Biochemist: What surface does the binder cover on this target, a thioredoxin from a Candidatus Bathyarchaeota archaeon?

Structural biologist: Mostly beta strands and a short loop, with hydrophobic side chains among polar and charged ones. All structures and outcomes here are computed predictions, not laboratory measurements.

Biochemist: The target, possibly one domain of the protein, is: MHSEDFMRGILRAIDRYNMYRGKEANARLVFANRSKIIVEFTGPFCYSCGFYDWIDDLRYEFMDELNLDIKIASMDEVKLGVYNVVYTLG

The starting nanobody, numbered sequentially along its chain, is: QVQLVQSGGGLVQAGGSLRLSCAASVRLSDLLLIGWYRQAPGKQRELVADIDKGGTINYADSGKGRFTISRDNAKNTVYLQMNRLKPEDTAVYYCHALPLANPGEEAWGQGTQVTVSS

Folding the sequences together gives this model.
């Protein structure tokens, strides 16, 4: 996949995710290279629903757009309601 | 702002080995990502290897099996061990990191030349 197509796929995935989930867990692209995608999630999270499902929803959007196997490598709360999530490619 | 100070590099014969070092001004646990890029003359900068906060390591195909990224948390230092070097590994190598608190403020090392002679 050419680098322009790769970045467009990432952005489409995030835009689609935010359309359906953004009020509860808004995703913002922080960084991407050929091995990692890093996303900041903000918003009022459903504590009883588990935050993992929301970051996993974006993982599926990435896999759909990029046709790559993607895993969640880490999630870190940097302050209340703000998480940094690292997705790994390949 | 994170500072990255590189050391190592130099001239080596094909088949030889080098270890590059990158010392960060913060704890490695304060980084979301740290790794190595390289840029050969006339080419674009390309990823060599990185390691994220979760400990997942990725290698670019060009160095896979020959290069090893590692870290020493006590010294806030990341290493790139390069074995079985080839002339096509000749490039300027750059350390790169993303801080956890402000990931948009990425940091780059000063660069170190690696030259592999045949």
């Amino acid at each position: 996949m050419h680098s322009e197509d790769f970045m467009r796929g990432i952005l489409r995935a995030i835009d689609r995710y935010n359309m359906y989930r953004g009020k509860e867990a808004n995703a913002r692209l922080v960084f991407a290279n050929r091995s990692k995608i890093i996303v900041e999630f903000t918003g009022p999270f459903c504590y009883s629903c588990g935050f993992y499902d929301w970051i996993d929803d974006l993982r599926y959007e990435f896999m759909d757009e990029l046709n790559l196997d993607i895993k969640i490598a880490s999630m870190d709360e940097v302050k209340l309601g703000v998480y940094n999530v690292v997705y790994t490619l390949g | 702002q994170v500072q990255l100070v590189q050391s190592g590099g130099g001239l080596v014969q094909a088949g030889g080995s080098l270890r590059l070092s990158c010392a960060a001004s913060v704890r490695l646990s304060d980084l979301l990502l740290i790794g190595w890029y390289r840029q050969a003359p006339g080419k674009q900068r390309e990823l060599v290897a990185d390691i994220d906060k979760g400990g997942t390591i990725n290698y670019a195909d060009s160095g896979k099996g020959r290069f090893t990224i590692s870290r020493d948390n006590a010294k806030n230092t990341v290493y790139l061990q390069m074995n079985r070097l080839k002339p096509e590994d000749t490039a300027v190598y750059y350390c790169h990191a993303l801080p956890l608190a402000n990931p948009g403020e990425e940091a780059w090392g000063q660069g170190t030349q690696v030259t592999v002679s045949s």

Each round alters the best design so far, the parent sequence. What comes of binder leucine 32 to isoleucine with leucine 100 to tryptophan?

Structural biologist: The calculation disfavors the pair. In CDR1, Leu32 rests against target Ile38 and Asn84; in CDR3, Leu100 meets target Asp76 and Val78, its backbone hydrogen-bonding to Asn84. The variant has no reliable placement, and either replacement could be responsible.

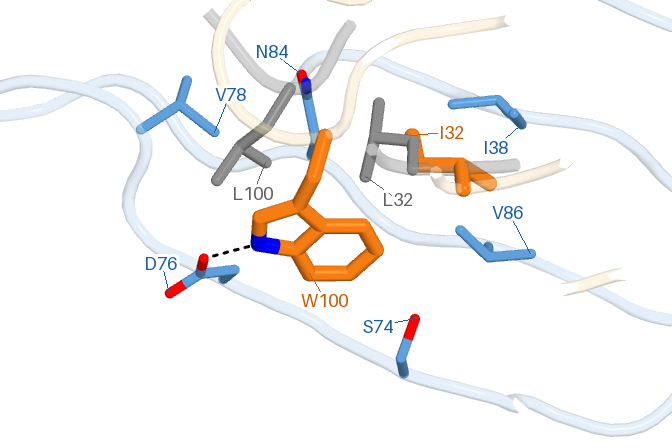
Leucine 32 to isoleucine and leucine 100 to tryptophan near target Ile38, Asp76, Val78 and Asn84, with old side chains gray, new ones orange and target residues blue. Dashes in these pictures mark polar contacts in a single prediction; the text counts only contacts that most of the models share.

Biochemist: And proline 103 to lysine with glycine 104 to phenylalanine, in CDR3?

Structural biologist: This is disfavored. Pro103 lies against target Val30, which Gly104 only grazes. Larger side chains might disturb the loop, but no dependable complex emerges to show how.

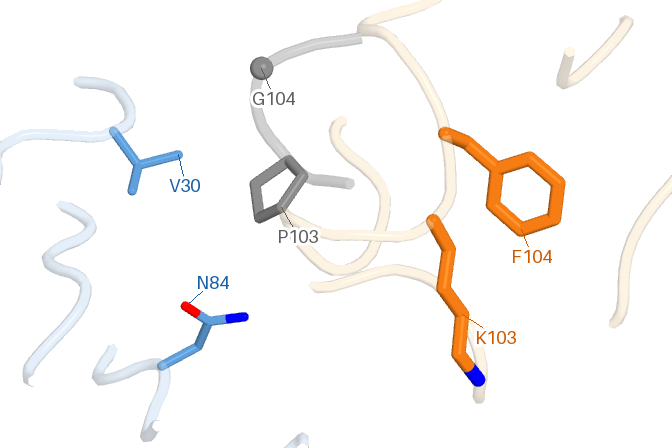
Proline 103 to lysine and glycine 104 to phenylalanine, overlaid on the parent's pose near target Val30 and Asn84.

Biochemist: What about leucine 32 to isoleucine alone?

Structural biologist: It is disfavored by itself, leaving the docking uncertain. Isoleucine is equally hydrophobic but branches nearer the backbone, so the fit against target Ile38 and Asn84 probably depends on shape.

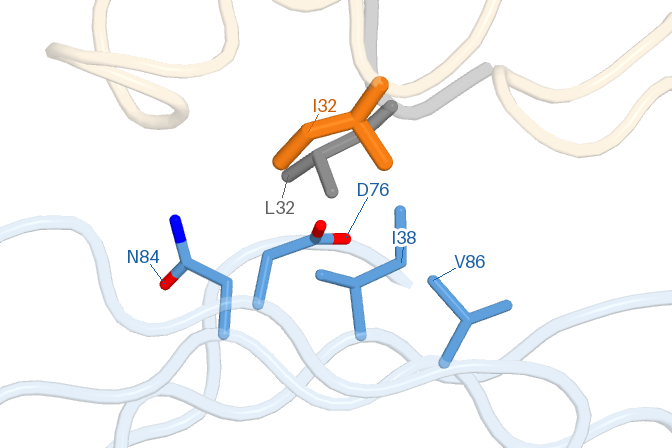
Leucine 32 to isoleucine beside target Ile38, Asn84 and Val86.

Biochemist: Histidine 96 to tyrosine with glycine 104 to valine?

Structural biologist: The calculation goes against them. His96 in CDR3 contacts target Phe31, and Gly104 skims Val30. Both positions gain bulk, but the variant cannot be placed reliably and their effects cannot be separated.

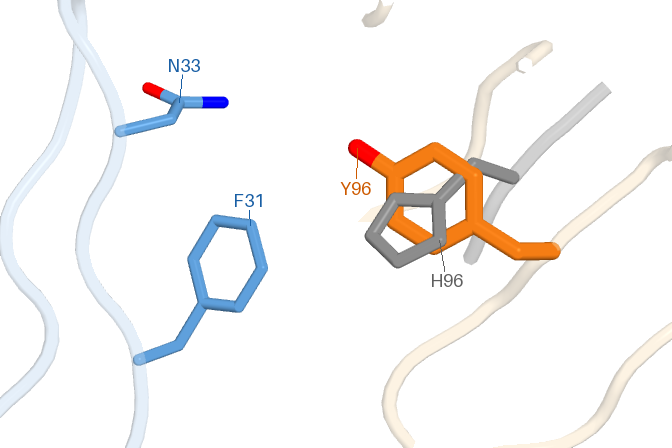
Histidine 96 to tyrosine near target Phe31 and Asn33.

Biochemist: How does leucine 33 to phenylalanine fare, in CDR1?

Structural biologist: It is neither favored nor disfavored, so the parent sequence stays. Leu33 sits against target Phe31, Lys36 and Ile38; the ring meets Lys36 and Val86 instead. The binder shifts, losing Leu32's contact with target Asn84 and Asp50's hydrogen bonds to target Asn33 and Ser35.

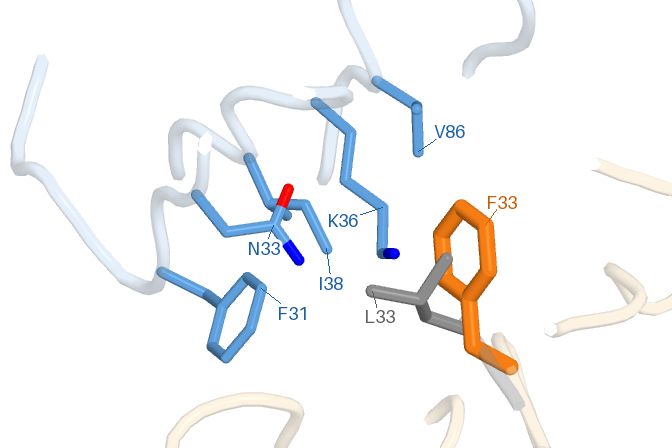
Leucine 33 to phenylalanine among target Phe31, Lys36, Ile38 and Val86.

Biochemist: Leucine 100 to threonine?

Structural biologist: That replacement is disfavored, with no trustworthy binding geometry. A short polar side chain presumably covers target Asp76 and Val78 less well than leucine, and may unsettle the backbone bond to Asn84.

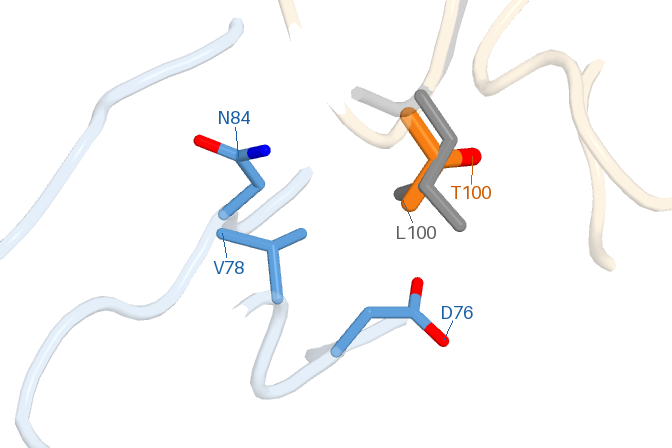
Leucine 100 to threonine near target Asp76, Val78 and Asn84.

Biochemist: And glutamate 106 to aspartate, in CDR3?

Structural biologist: The calculation disfavors it, and the placement becomes doubtful. Glu106 only brushes target Phe31, and aspartate keeps its charge, so the contacts offer little explanation.

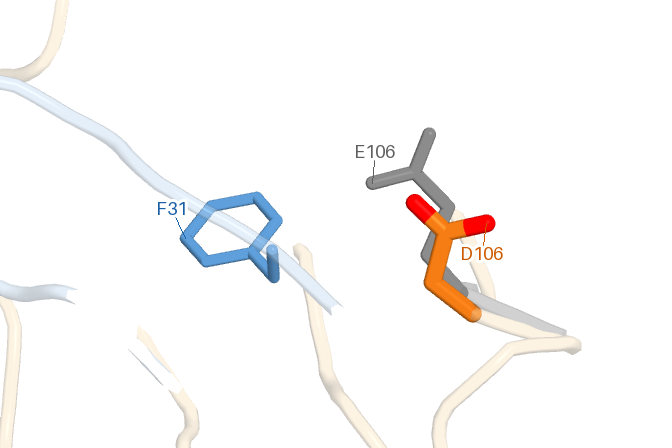
Glutamate 106 to aspartate near target Phe31.

Biochemist: What does glycine 104 to methionine do?

Structural biologist: The calculation is indifferent, and glycine stays. Methionine reaches target Arg28 and Val30, where glycine hardly makes contact. A flexible side chain seems to fit at this edge without a predicted gain in binding.

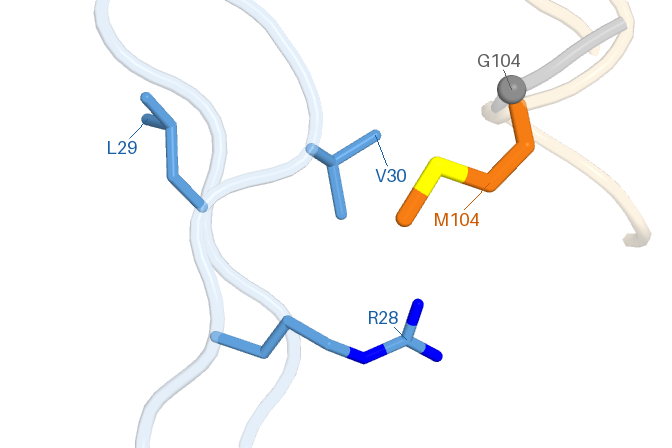
Glycine 104 to methionine beside target Arg28, Leu29 and Val30.

Biochemist: Leucine 33 to aspartate?

Structural biologist: It comes out disfavored, without a credible docked structure. Although target Lys36 is nearby, aspartate would put a charge against Phe31 and Ile38. Since phenylalanine is tolerated, this position seems to need hydrophobic character.

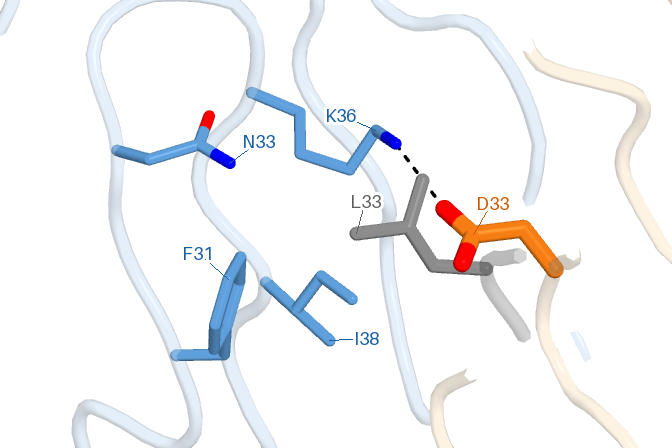
Leucine 33 to aspartate near target Phe31, Lys36 and Ile38.

Biochemist: Leucine 98 to valine with asparagine 102 to arginine, both in CDR3?

Structural biologist: The calculation favors the pair, which enters the parent sequence. Val98 keeps leucine's contact with target Phe31 and adds Ile38, while neither residue at 102 touches the target consistently. Binder Leu32 gains target Val86, and binder Glu106 settles against Phe31. Closer hydrophobic packing may help, but neither replacement can be credited alone.

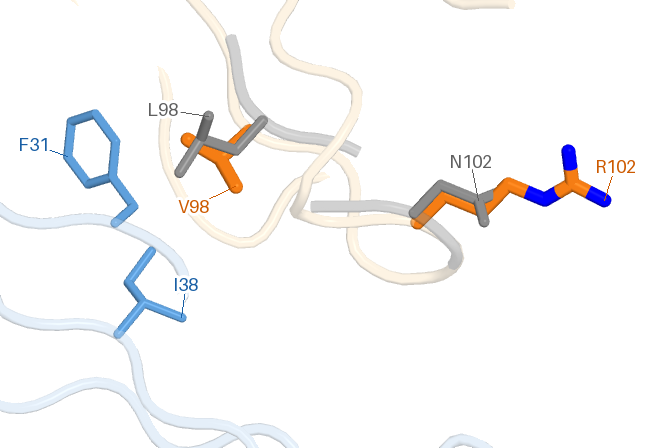
Leucine 98 to valine and asparagine 102 to arginine, with target Phe31 and Ile38.

Biochemist: What of lysine 53 to tyrosine, in CDR2?

Structural biologist: It is strongly disfavored. Lys53 forms a salt bridge with target Asp76, which neutral tyrosine cannot replace. Losing that pairing may be why the binder no longer docks convincingly.

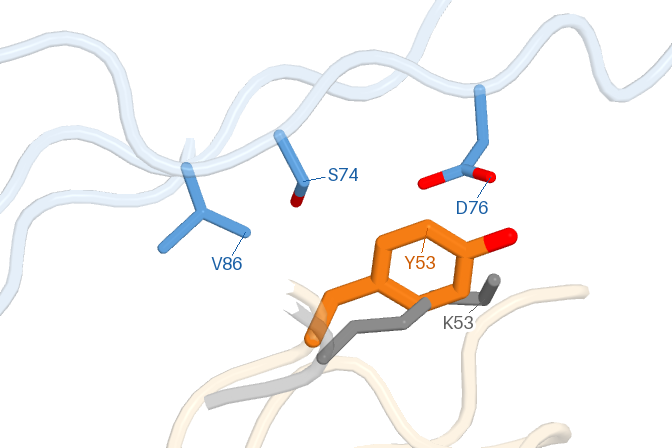
Lysine 53 to tyrosine, overlaid on the parent's pose near target Ser74, Asp76 and Val86.

Biochemist: Next door, glycine 54 to arginine?

Structural biologist: The calculation weighs heavily against it. Gly54 just skirts target Ala73 and Ser74, and the variant finds no secure position. Arginine may crowd this spot or restrict a turn that needs glycine's flexibility.

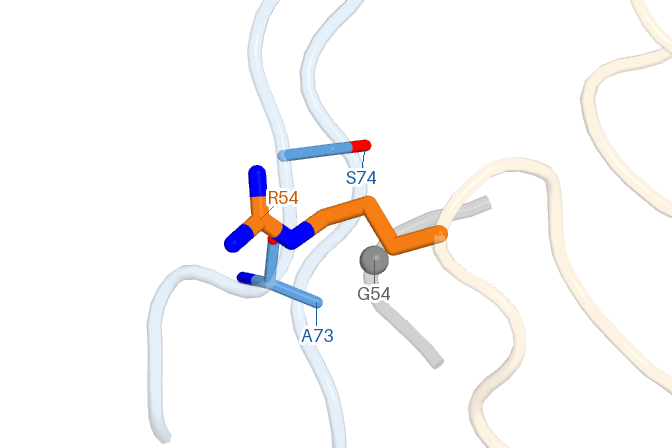
Glycine 54 to arginine beside target Ala73 and Ser74.

Biochemist: Proline 103 to leucine?

Structural biologist: This is about neutral and is not kept. Proline touches target Val30 and Asn84, whereas leucine has no lasting contact. The backbone bond to Asn84 passes from binder Leu100 to Ala101. Binder Asn58 loses its hydrogen bond to target Lys36, and Glu106 leaves target Phe31.

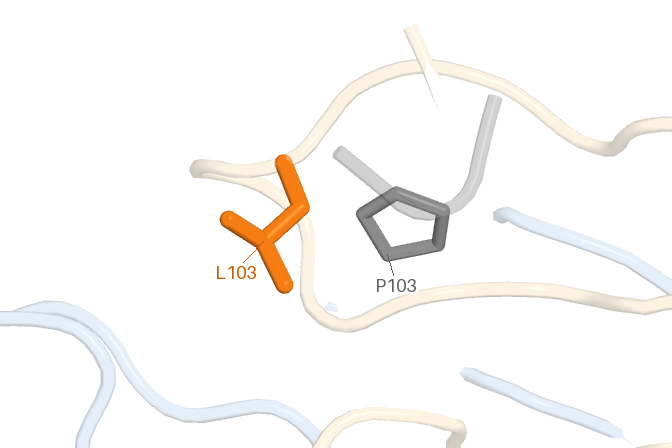
Proline 103 to leucine, with the parent overlaid on the new pose and no target residue close enough to draw.

Biochemist: Aspartate 50 to glutamine with threonine 56 to tyrosine, in CDR2?

Structural biologist: Together they are strongly disfavored. Asp50 hydrogen-bonds to target Asn33 and Ser35 and pairs with Lys36's charge; Thr56 makes a backbone hydrogen bond to Lys36 and touches Thr88. Lost charge, added bulk or both could explain why no reliable complex is predicted.

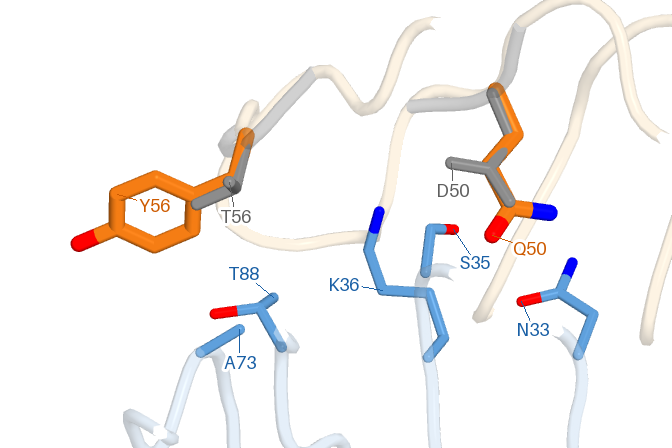
Aspartate 50 to glutamine and threonine 56 to tyrosine, overlaid on the parent's pose near target Asn33, Ser35, Lys36 and Thr88.

Biochemist: And asparagine 58 to aspartate, also in CDR2?

Structural biologist: This is favored and joins the parent sequence. Asparagine touches target Ser35 and hydrogen-bonds to Lys36. Aspartate instead hydrogen-bonds to Ser35, taking over from binder Asp50, and forms a salt bridge with target Arg34. Framework Leu47 also comes against Arg34. With size almost unchanged, the new charge pairing is the likely benefit.

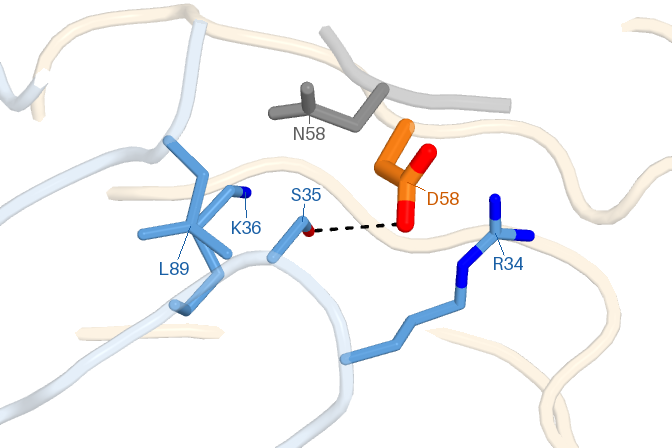
Asparagine 58 to aspartate beside target Arg34, Ser35 and Lys36.

Biochemist: Then aspartate 58 to threonine?

Structural biologist: The calculation disfavors that. Threonine touches target Ser35 and hydrogen-bonds to Lys36, and binder Asp50 regains Ser35. But the salt bridge and Leu47's contact with target Arg34 disappear, as does Thr56's backbone bond to Lys36. This supports a preference for negative charge here.

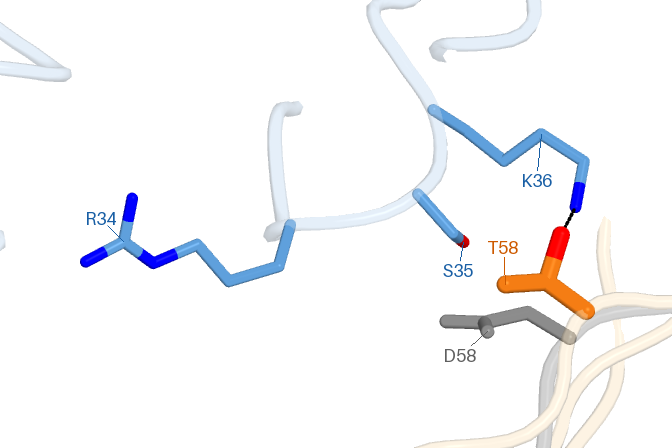
Aspartate 58 to threonine beside target Arg34, Ser35 and Lys36.

Biochemist: Proline 103 to glutamate?

Structural biologist: It is favored, and the parent sequence takes it up. Glutamate gives up proline's contact with target Val30 and makes no stable one itself. Binder Ala101 and Arg102 now meet target Val78, Ala101 takes over Leu100's backbone bond to Asn84, and Glu106 leaves target Phe31. The benefit seems indirect, through loop rearrangement. Leucine moves the same bond without a gain, so removing proline is probably not the whole explanation.

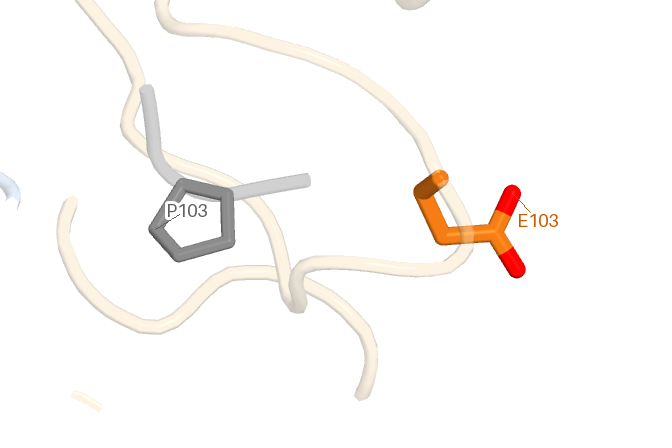
Proline 103 to glutamate, with the parent overlaid on the new pose and no target residue close enough to draw.

Biochemist: Glycine 54 to alanine?

Structural biologist: Alanine is disfavored. Its methyl group reaches target Ala73, but binder Asp52 loses its salt bridge with target Lys36. As with arginine, a side chain here appears to disturb how CDR2 sits.

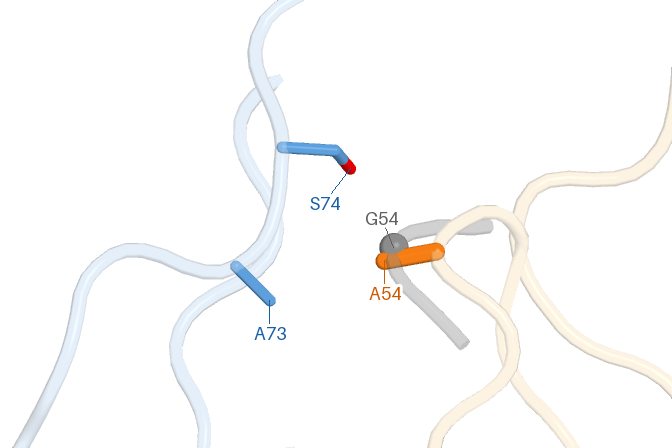
Glycine 54 to alanine beside target Ala73 and Ser74.

Biochemist: Isoleucine 51 to proline with aspartate 58 to glycine?

Structural biologist: The pair is heavily disfavored. Ile51 only grazes target Lys36, whereas Asp58 holds Arg34 and Ser35. Neither new residue keeps a consistent contact, and the binder docks differently. Proline may distort the CDR2 backbone while glycine removes the charge, but their shares are unknown.

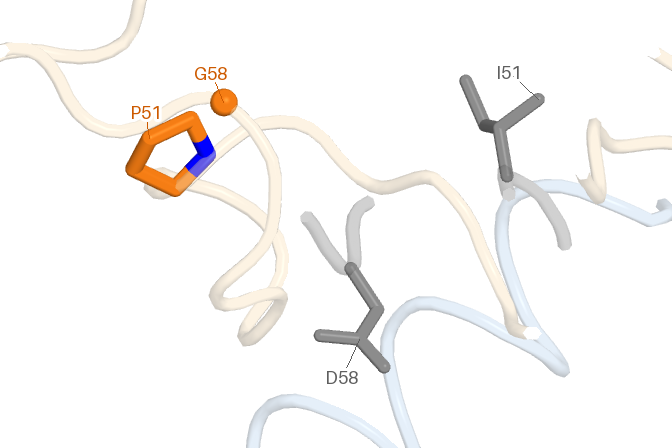
Isoleucine 51 to proline and aspartate 58 to glycine, with the parent overlaid on the new pose and no target residue close enough to draw.

Biochemist: Which design comes out best overall?

Structural biologist: The one carrying asparagine 58 to aspartate, leucine 98 to valine, asparagine 102 to arginine and proline 103 to glutamate. The calculation strongly favors it over the start, although confidence in its predicted interface is only moderate.

Its sequence is: QVQLVQSGGGLVQAGGSLRLSCAASVRLSDLLLIGWYRQAPGKQRELVADIDKGGTIDYADSGKGRFTISRDNAKNTVYLQMNRLKPEDTAVYYCHAVPLAREGEEAWGQGTQVTVSS

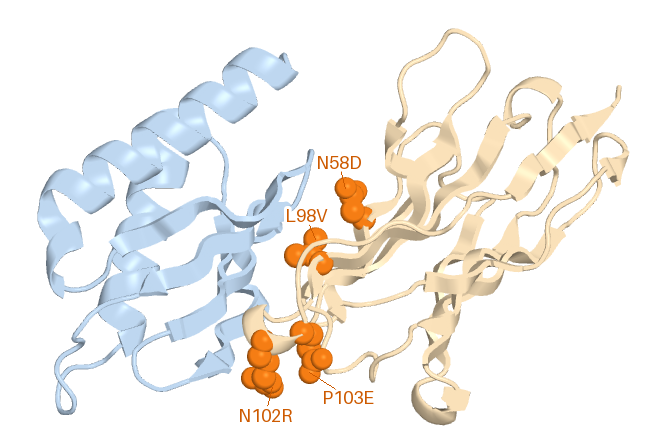
The whole final complex, with the target pale blue, the binder pale orange and side chains that differ from the start as orange spheres.

Biochemist: So what does this target want from a binder?

Structural biologist: The predictions favor complementary charges in CDR2: binder Asp50 and Asp52 at target Lys36, Asp58 at target Arg34, and Lys53 at target Asp76. Hydrogen bonds from binder Tyr37 to target Asn33 and from Thr56 to Lys36 accompany them.

Alongside, they favor well-fitted hydrophobic side chains, with binder Leu32, Leu33 and Val98 covering target Phe31, Ile38 and Val86, and His96 against Phe31. In CDR3, the preferred arrangement has Leu100 at target Asp76, Ala101 and Arg102 at target Val78, a backbone bond to target Asn84, and glutamate at 103 without a steady contact.

They argue against removing the charges at binder 53 or 58, adding a side chain at 54, or placing aspartate at 33 or threonine at 100. Even isoleucine at 32 and aspartate at 106 are disfavored, and extra contact, as with methionine at 104, need not improve predicted binding.